Designing a minibinder for an HTH tetR-type domain-containing protein

The target is an HTH tetR-type domain-containing protein with this sequence: MVRAGLTTERLVRAGAELADEVGFDQVTVSALARRFDVKVASLYSHVRNSHDLKTRIALLALEELADRAADALAGRAGKDALTALANVYRDYARGHPGRYAAAQLRLDPATAAASAGVRHAQLTRAVLRGYDLTGTDQTHAVRLLGSVFHGYVGLEMGGGFDHSAPDTQETWERTLDALDALLRNWPTPS

The starting minibinder has this sequence: MSRRRRFEMEPIADDLRFYLADIAKRTGSEEARRLIDELTEAIDDHDDDRRLEEAIFRALKFVRSR

Computed backbone of the complex, before any changes:
């Protein structure tokens, strides 16, 4: 059975969908071949091995996230922009857990430099300029936001907030309120 | 062999296939080409985990002997 117009891009997108169904760590070239009822040899013309496939899925996920972040940030500033950016990451993780895991893949420096990861940094710095953060303070704030979003989303996806009050959406909103206040009143070194 | 064990072997097999392809291209080795075919067929043979284990073992032995 052969899919009409199979390309490397379509194969990688199918791999991303598989990652969402079974987990990113379980994606292999053979698993994808089995899913599409084809010989594994027919896939090796598109991807070299499972590591290459996973890398391409990671790049796709980074690009999808960056596109969503850019769209959400257009015409927004201050807390509106912060909230929009945060919600993009949270909503993506909830809707596409395998792709979110893929976006966390550690990439070699050359691949990372050519990836949409650069766009994510630029978009986050754009949000931070609305808070008058520049220079090394921007770098510190990028790391703070990344740590908070990653930590919150990871705990939420793992069920870490299940069976306790208040509702996790309320905590998310209070977290964004606290970050906004902190960014508006960024501490200066003594 | 359990479903988990085969799942773990498949990435090893396709990595070995990749390394063997590089060796075959650089050296013209007929044994490397034969091992590539064996790995590829074993990966597709979903019901024969021992075939896959044996293909991996032979490929590793070849790689180590270089």
């Amino acid at each position: 059975m052969v899919r009409a117009g199979l390309t490397t891009e379509r194969l990688v997108r199918a791999g991303a969908e598989l990652a969402d169904e079974v987990g990113f760590d379980q994606v292999t070239v053979s698993a994808l071949a089995r899913r599409f009822d084809v010989k594994v040899a027919s896939l090796y013309s598109h991807v070299r091995n499972s590591h290459d496939l996973k890398t391409r899925i990671a790049l796709l996920a980074l690009e999808e996230l960056a596109d969503r972040a850019a769209d959400a940030l257009a015409g927004r500033a201050g807390k509106d922009a912060l909230t929009a950016l945060a919600n993009v990451y949270r909503d993506y993780a909830r809707g596409h857990p395998g792709r979110y895991a893929a976006a966390q893949l550690r990439l070699d420096p050359a691949t990372a430099a050519a990836s949409a990861g650069v766009r994510h940094a630029q978009l986050t710095r754009a949000v931070l300029r609305g808070y008058d953060l520049t220079g090394t303070d921007q770098t510190h704030a990028v790391r703070l936001l990344g740590s908070v979003f990653h930590g919150y989303v990871g705990l939420e996806m793992g069920g870490g907030f299940d069976h306790s009050a208040p509702d996790t959406q309320e905590t998310w909103e209070r977290t964004l309120d606290a970050l906004d206040a902190l960014l508006r009143n960024w501490p200066t070194p003594s | 062999m359990s479903r988990r064990r085969r799942f773990e072997m498949e990435p090893i097999a396709d990595d070995l296939r990749f390394y063997l392809a590089d060796i075959a291209k650089r050296t013209g080795s007929e044994e490397a080409r034969r091992l590539i075919d064996e790995l590829t067929e074993a990966i597709d043979d979903h019901d024969d985990d021992r075939r896959l284990e044996e293909a991996i073992f032979r490929a590793l032995k070849f790689v180590r002997s270089r």

All structures and binding effects described here are computed rather than measured.

Round 1 makes the replacement R17V in the binder's first helix, and predicted binding is greatly improved. Both arginine and valine rest against the target's Tyr44, but nearby contacts shift. The binder's Asp14 gains hydrogen bonds to the backbone of target Val29 and Ser30 and to the Ser30 side chain, while losing contact with Asn49. Binder Phe7 leaves target Thr28, and binder Glu10 loses its hydrogen bond to Ser30. An uncharged, hydrophobic neighbor may suit Tyr44 better and let Asp14 settle in. This variant becomes the parent sequence, the best design so far and the one on which new replacements are made.

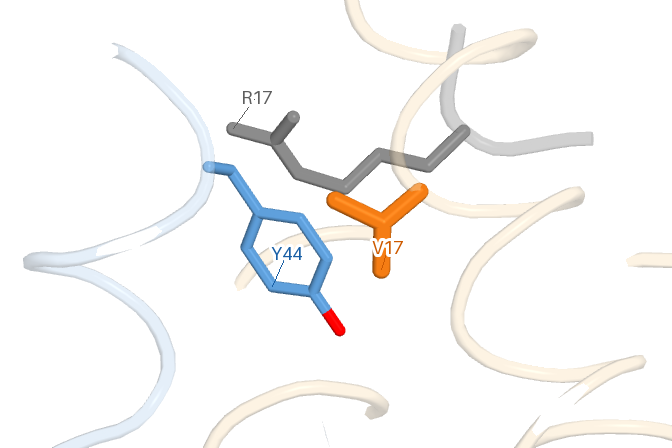
R17V beside target Tyr44, with the old side chain in gray, the new one in orange and the target in blue. In every panel, a dashed line is a polar contact in that particular model; the text counts only contacts that most of the models share.

Round 2 tries I43F in the second helix, which is expected to reduce affinity sharply. Ile43 sits against the target's Ser30 and Val40, whereas the phenylalanine variant cannot be placed reliably on the target. The ring is probably too bulky for that space, and isoleucine stays.

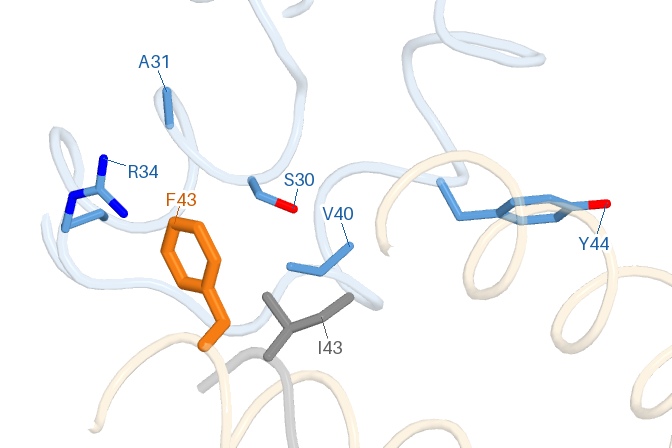
I43F with target Ser30, Ala31, Arg34, Val40 and Tyr44.

In round 3, D15A in the first helix is predicted to be deleterious. Asp15 forms a hydrogen bond with the target's Ser50. Alanine's methyl group cannot do so and finds no lasting contact of its own, which likely explains the cost. The parent sequence keeps Asp15.

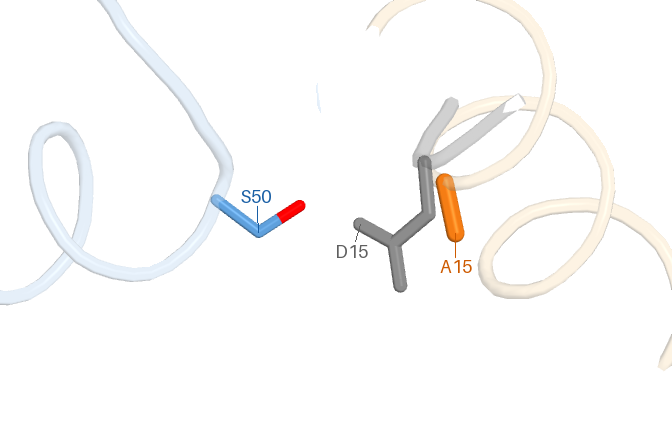
D15A next to target Ser50.

With D44T in round 4, the modelled interaction gets much weaker. Asp44, on the binder's second helix, lies against target Lys39 and Val40 and hydrogen-bonds to the Val40 backbone. Threonine yields no dependable binding arrangement and is dropped. Its neutral, branched side chain may be a poor substitute for a carboxylate facing a backbone amide beside a lysine.

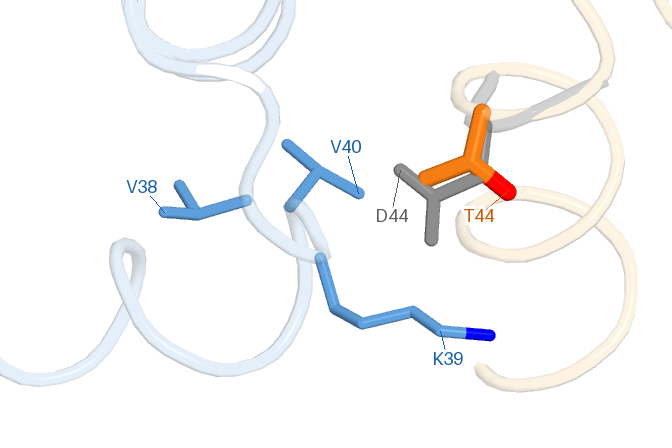
D44T laid onto the earlier design's pose, with target Val38, Lys39 and Val40.

Round 5 introduces T40F, a turn away on the same helix, and predicted binding is greatly reduced. Old and new side chains both touch the target's Val40, Ala41 and Tyr44, so the contacts do not explain the loss, although crowding is a possibility. Thr40 is retained.

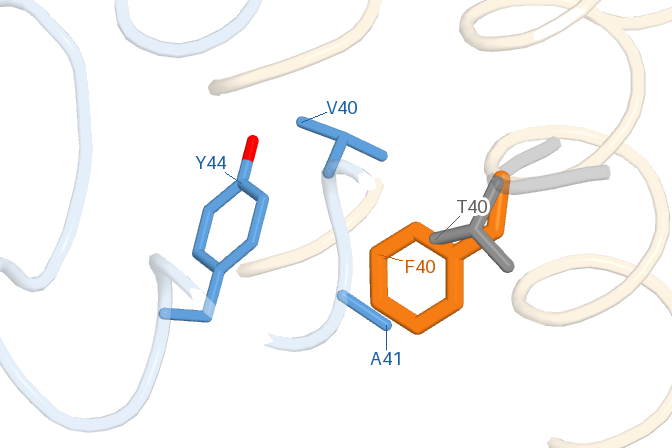
T40F with target Val40, Ala41 and Tyr44.

F7H, in round 6, is predicted to be neutral. At this point in the first helix, either ring only grazes the target's Gln26, so there seems to be little to gain or lose. The parent sequence keeps Phe7.

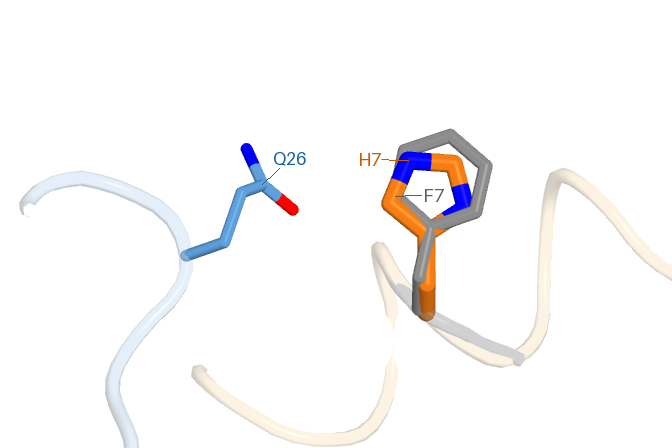
F7H near target Gln26.

Round 7 tests D44H, which is predicted to be strongly deleterious. Where aspartate holds the backbone of target Val40, histidine leaves the binder without a convincing placement. Like threonine, it removes the negative charge and changes the shape, and either difference could matter. Asp44 stays.

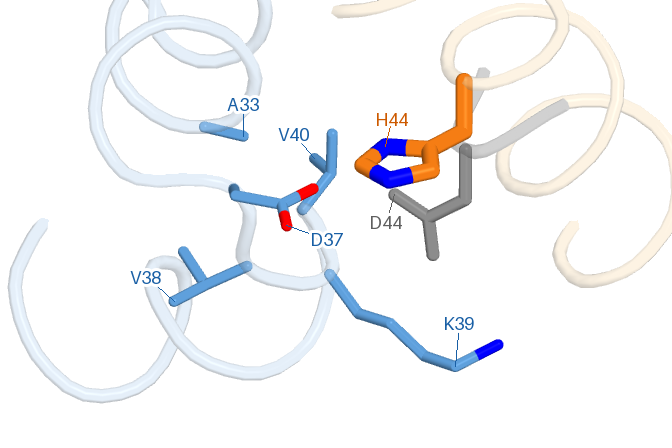
D44H with target Ala33, Asp37, Val38, Lys39 and Val40.

In round 8, V17W is expected to enhance affinity. Tryptophan lies against target Tyr44 as valine does, and its broad aromatic ring plausibly covers the tyrosine better. Elsewhere, binder Glu10 gains contact with target Ala31, while binder Phe18 leaves target Val29 and binder Thr40 leaves target Val40 and Ala41. Trp17 joins the parent sequence.

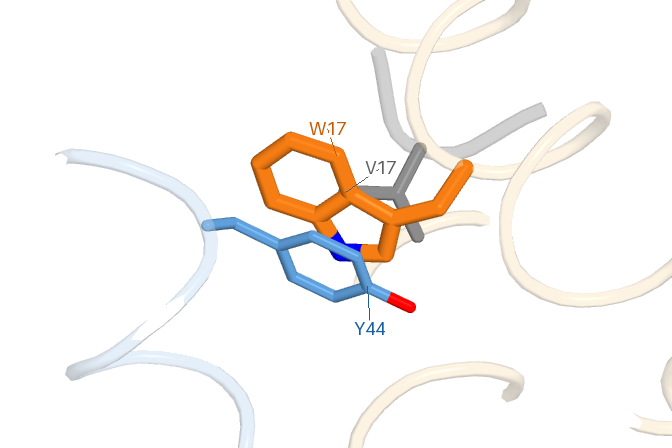
V17W beside target Tyr44.

Round 9 makes R66Q, and predicted binding is essentially unchanged. This is the binder's C-terminal residue, outside the helices, and neither side chain engages the target consistently. The replacement is not carried forward.

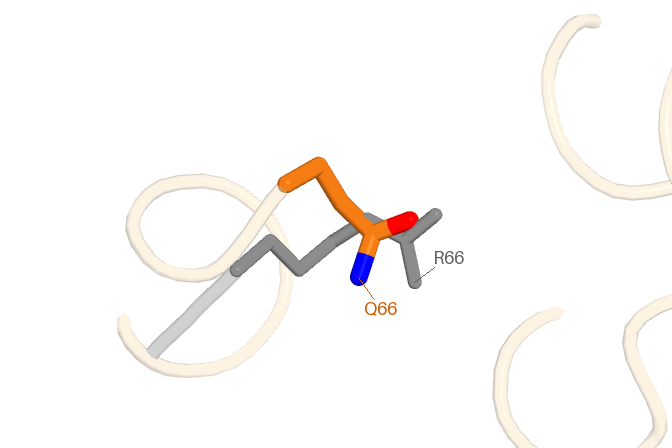
R66Q, with no target residue close enough to be drawn.

The replacement in round 10, F18Q in the first helix, is predicted to be neutral. Phe18 spreads across the target's Tyr44 and the loop residues Val47, Arg48 and Asn49. Glutamine touches only Arg48 but adds a hydrogen bond to its backbone. Meanwhile, binder Glu10 trades target Ala31 and a salt bridge with Arg34 for packing and a hydrogen bond at Thr28. Binder Phe7 settles against target Gln26, and binder Asp14 loses its bond to the backbone of target Val29. Gains and losses appear to cancel, and Phe18 remains.

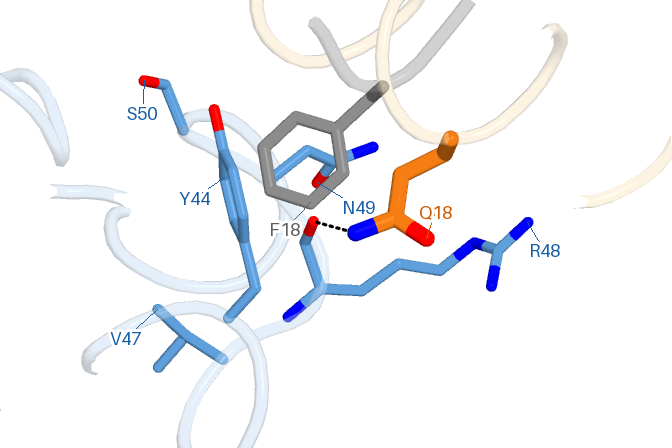
F18Q with target Tyr44, Val47, Arg48, Asn49 and Ser50.

Round 11 brings P11K, and the modelled interaction gets stronger. Both residues touch target Thr28, and the new contacts come from the binder's Phe7, which now nestles against target Val22, Gln26 and Ala31. Proline interrupts a helix's backbone hydrogen bonding, so lysine may let the first helix adopt a shape that seats Phe7 better. Lys11 is carried forward.

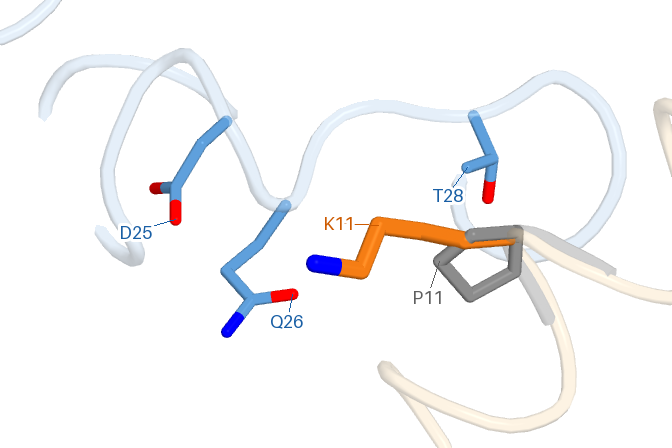
P11K with target Asp25, Gln26 and Thr28.

F18N, in round 12, is expected to reduce affinity greatly. The ring that covers target Tyr44 and the neighboring loop is gone, and no reliable complex emerges. Since glutamine is tolerated here, albeit in an earlier parent sequence, asparagine may be too short to make a compensating contact. The replacement is dropped.

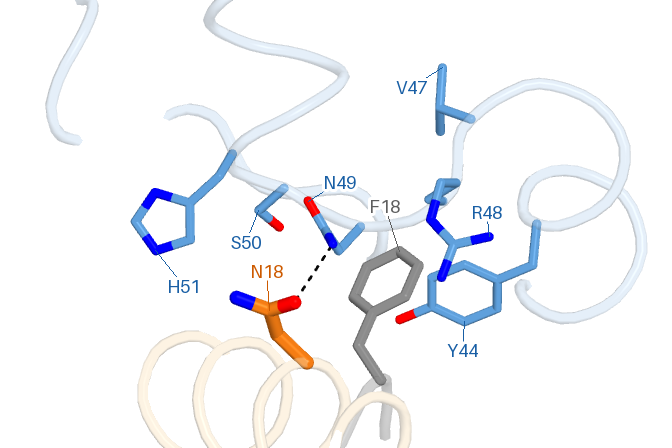
F18N with target Tyr44, Val47, Arg48, Asn49, Ser50 and His51.

Round 13 tries D14F, and predicted binding is severely reduced. The binder's Asp14 tucks against target Thr28, Val29 and Tyr44, hydrogen-bonding to the backbone of Val29 and Ser30 and the side chains of Ser30 and Tyr44. With phenylalanine, the binder's position becomes uncertain. A large nonpolar ring cannot make those bonds and probably does not fit, so Asp14 stays.

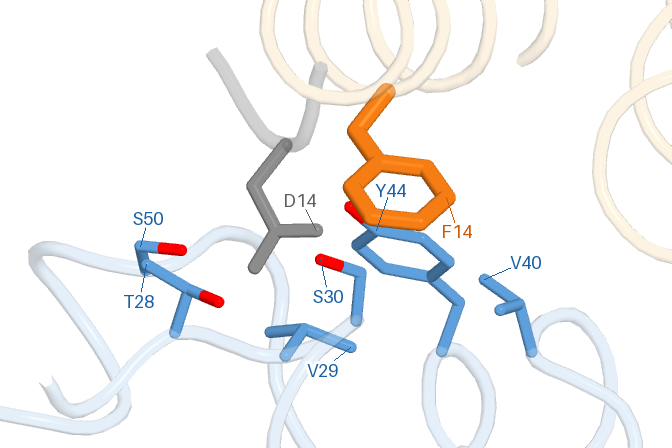
D14F with target Thr28, Val29, Ser30, Val40, Tyr44 and Ser50.

In round 14, E10Q in the first helix is predicted to be strongly deleterious. Glutamine preserves the packing against target Ser30 and Ala31 but loses glutamate's salt bridge with Arg34. Binder Arg6 also parts from Arg34, while binder Phe18 picks up target Val29. Because the two side chains are so alike in shape, the missing charge is the likely cause. Glu10 is retained.

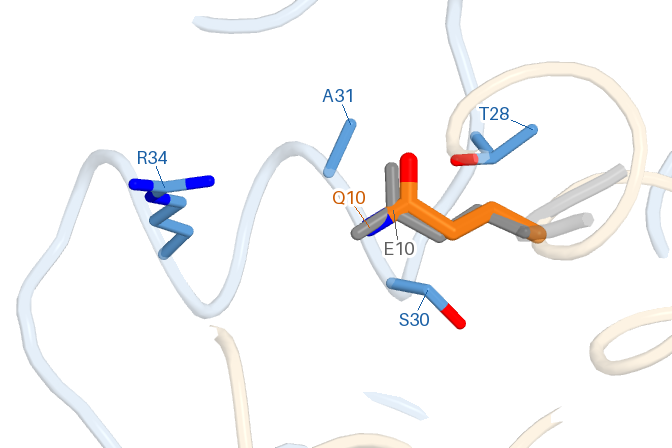
E10Q with target Thr28, Ser30, Ala31 and Arg34.

With R6E in round 15, the modelled interaction gets weaker. Arg6, early in the first helix, lies against target Arg34 despite their like charges, and glutamate forms a salt bridge there instead. However, binder Phe7 shifts from target Val22 and Ala31 to Asp25 and Thr28, and the hydrogen bond to target Gln26 passes from binder Glu8 to Arg3. That rearrangement may cost more than the new charge pair offers. Arg6 stays.

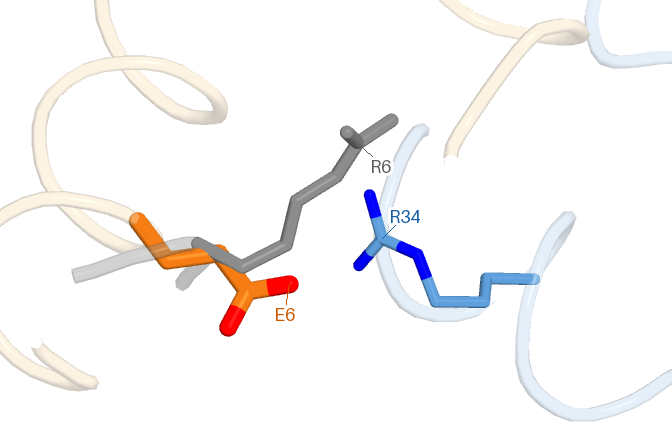
R6E beside target Arg34.

Round 16 tests D44S, which is expected to reduce affinity sharply. Serine gives no trustworthy placement in exchange for aspartate's contacts with target Lys39 and Val40. A small side chain thus fares like threonine and histidine, suggesting a need for the carboxylate itself. The parent sequence is unchanged.

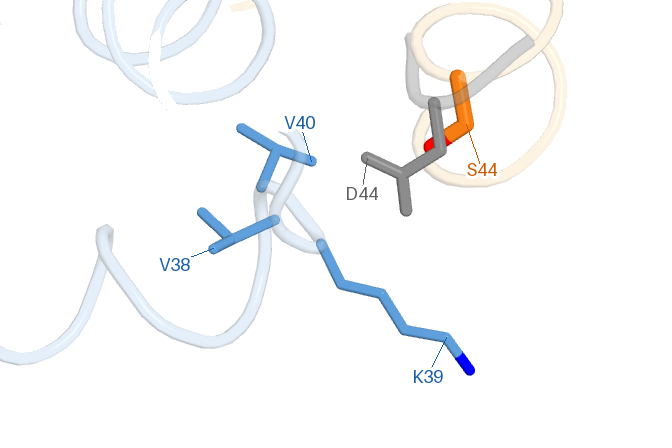
D44S with target Val38, Lys39 and Val40.

In round 17, F18D makes the modelled interaction much weaker. Although target Arg48 is among the residues Phe18 touches, a negative charge here produces no well-defined complex. Like asparagine, aspartate is probably too short and polar to stand in for the ring, and Phe18 is kept.

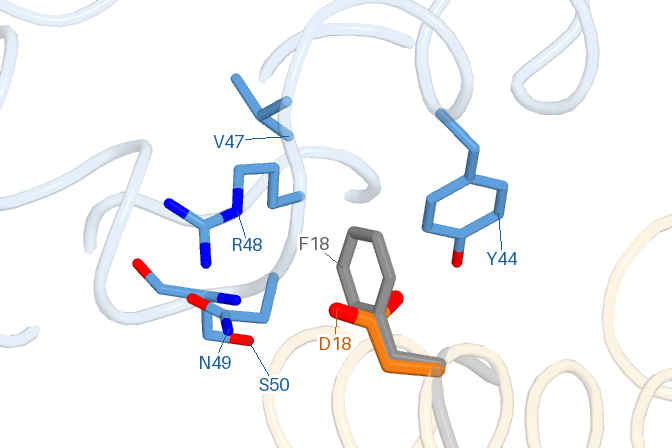
F18D laid onto the earlier design's pose, with target Tyr44, Val47, Arg48, Asn49 and Ser50.

The best design overall carries P11K/R17W relative to the start. Its predicted binding is greatly improved, and its interface is modelled with confidence. Its sequence is: MSRRRRFEMEKIADDLWFYLADIAKRTGSEEARRLIDELTEAIDDHDDDRRLEEAIFRALKFVRSR

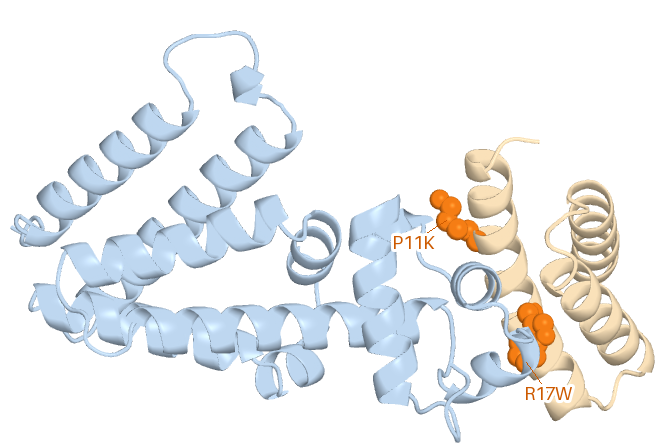
The final complex, with the target in pale blue, the binder in pale orange and the side chains changed by P11K/R17W as orange spheres.

For this target, the predictions favor a binder with precisely placed acidic side chains: Asp14 for the target's Val29, Ser30 and Tyr44, Asp44 for the Val40 backbone, and Glu10 for Arg34. The binder's Asp15 appears to make a smaller contribution at target Ser50.

Around these, they favor a hydrophobic residue at binder position 17 against target Tyr44, with tryptophan the best of those tried, and a side chain at 18 long enough to reach the target's Arg48 loop, such as phenylalanine or glutamine. Lysine is preferred to proline at 11. The changes they disfavor are phenylalanine at 14, 40 or 43, short polar residues at 18, removal of any of those acidic groups, and glutamate at 6, even though it forms a salt bridge.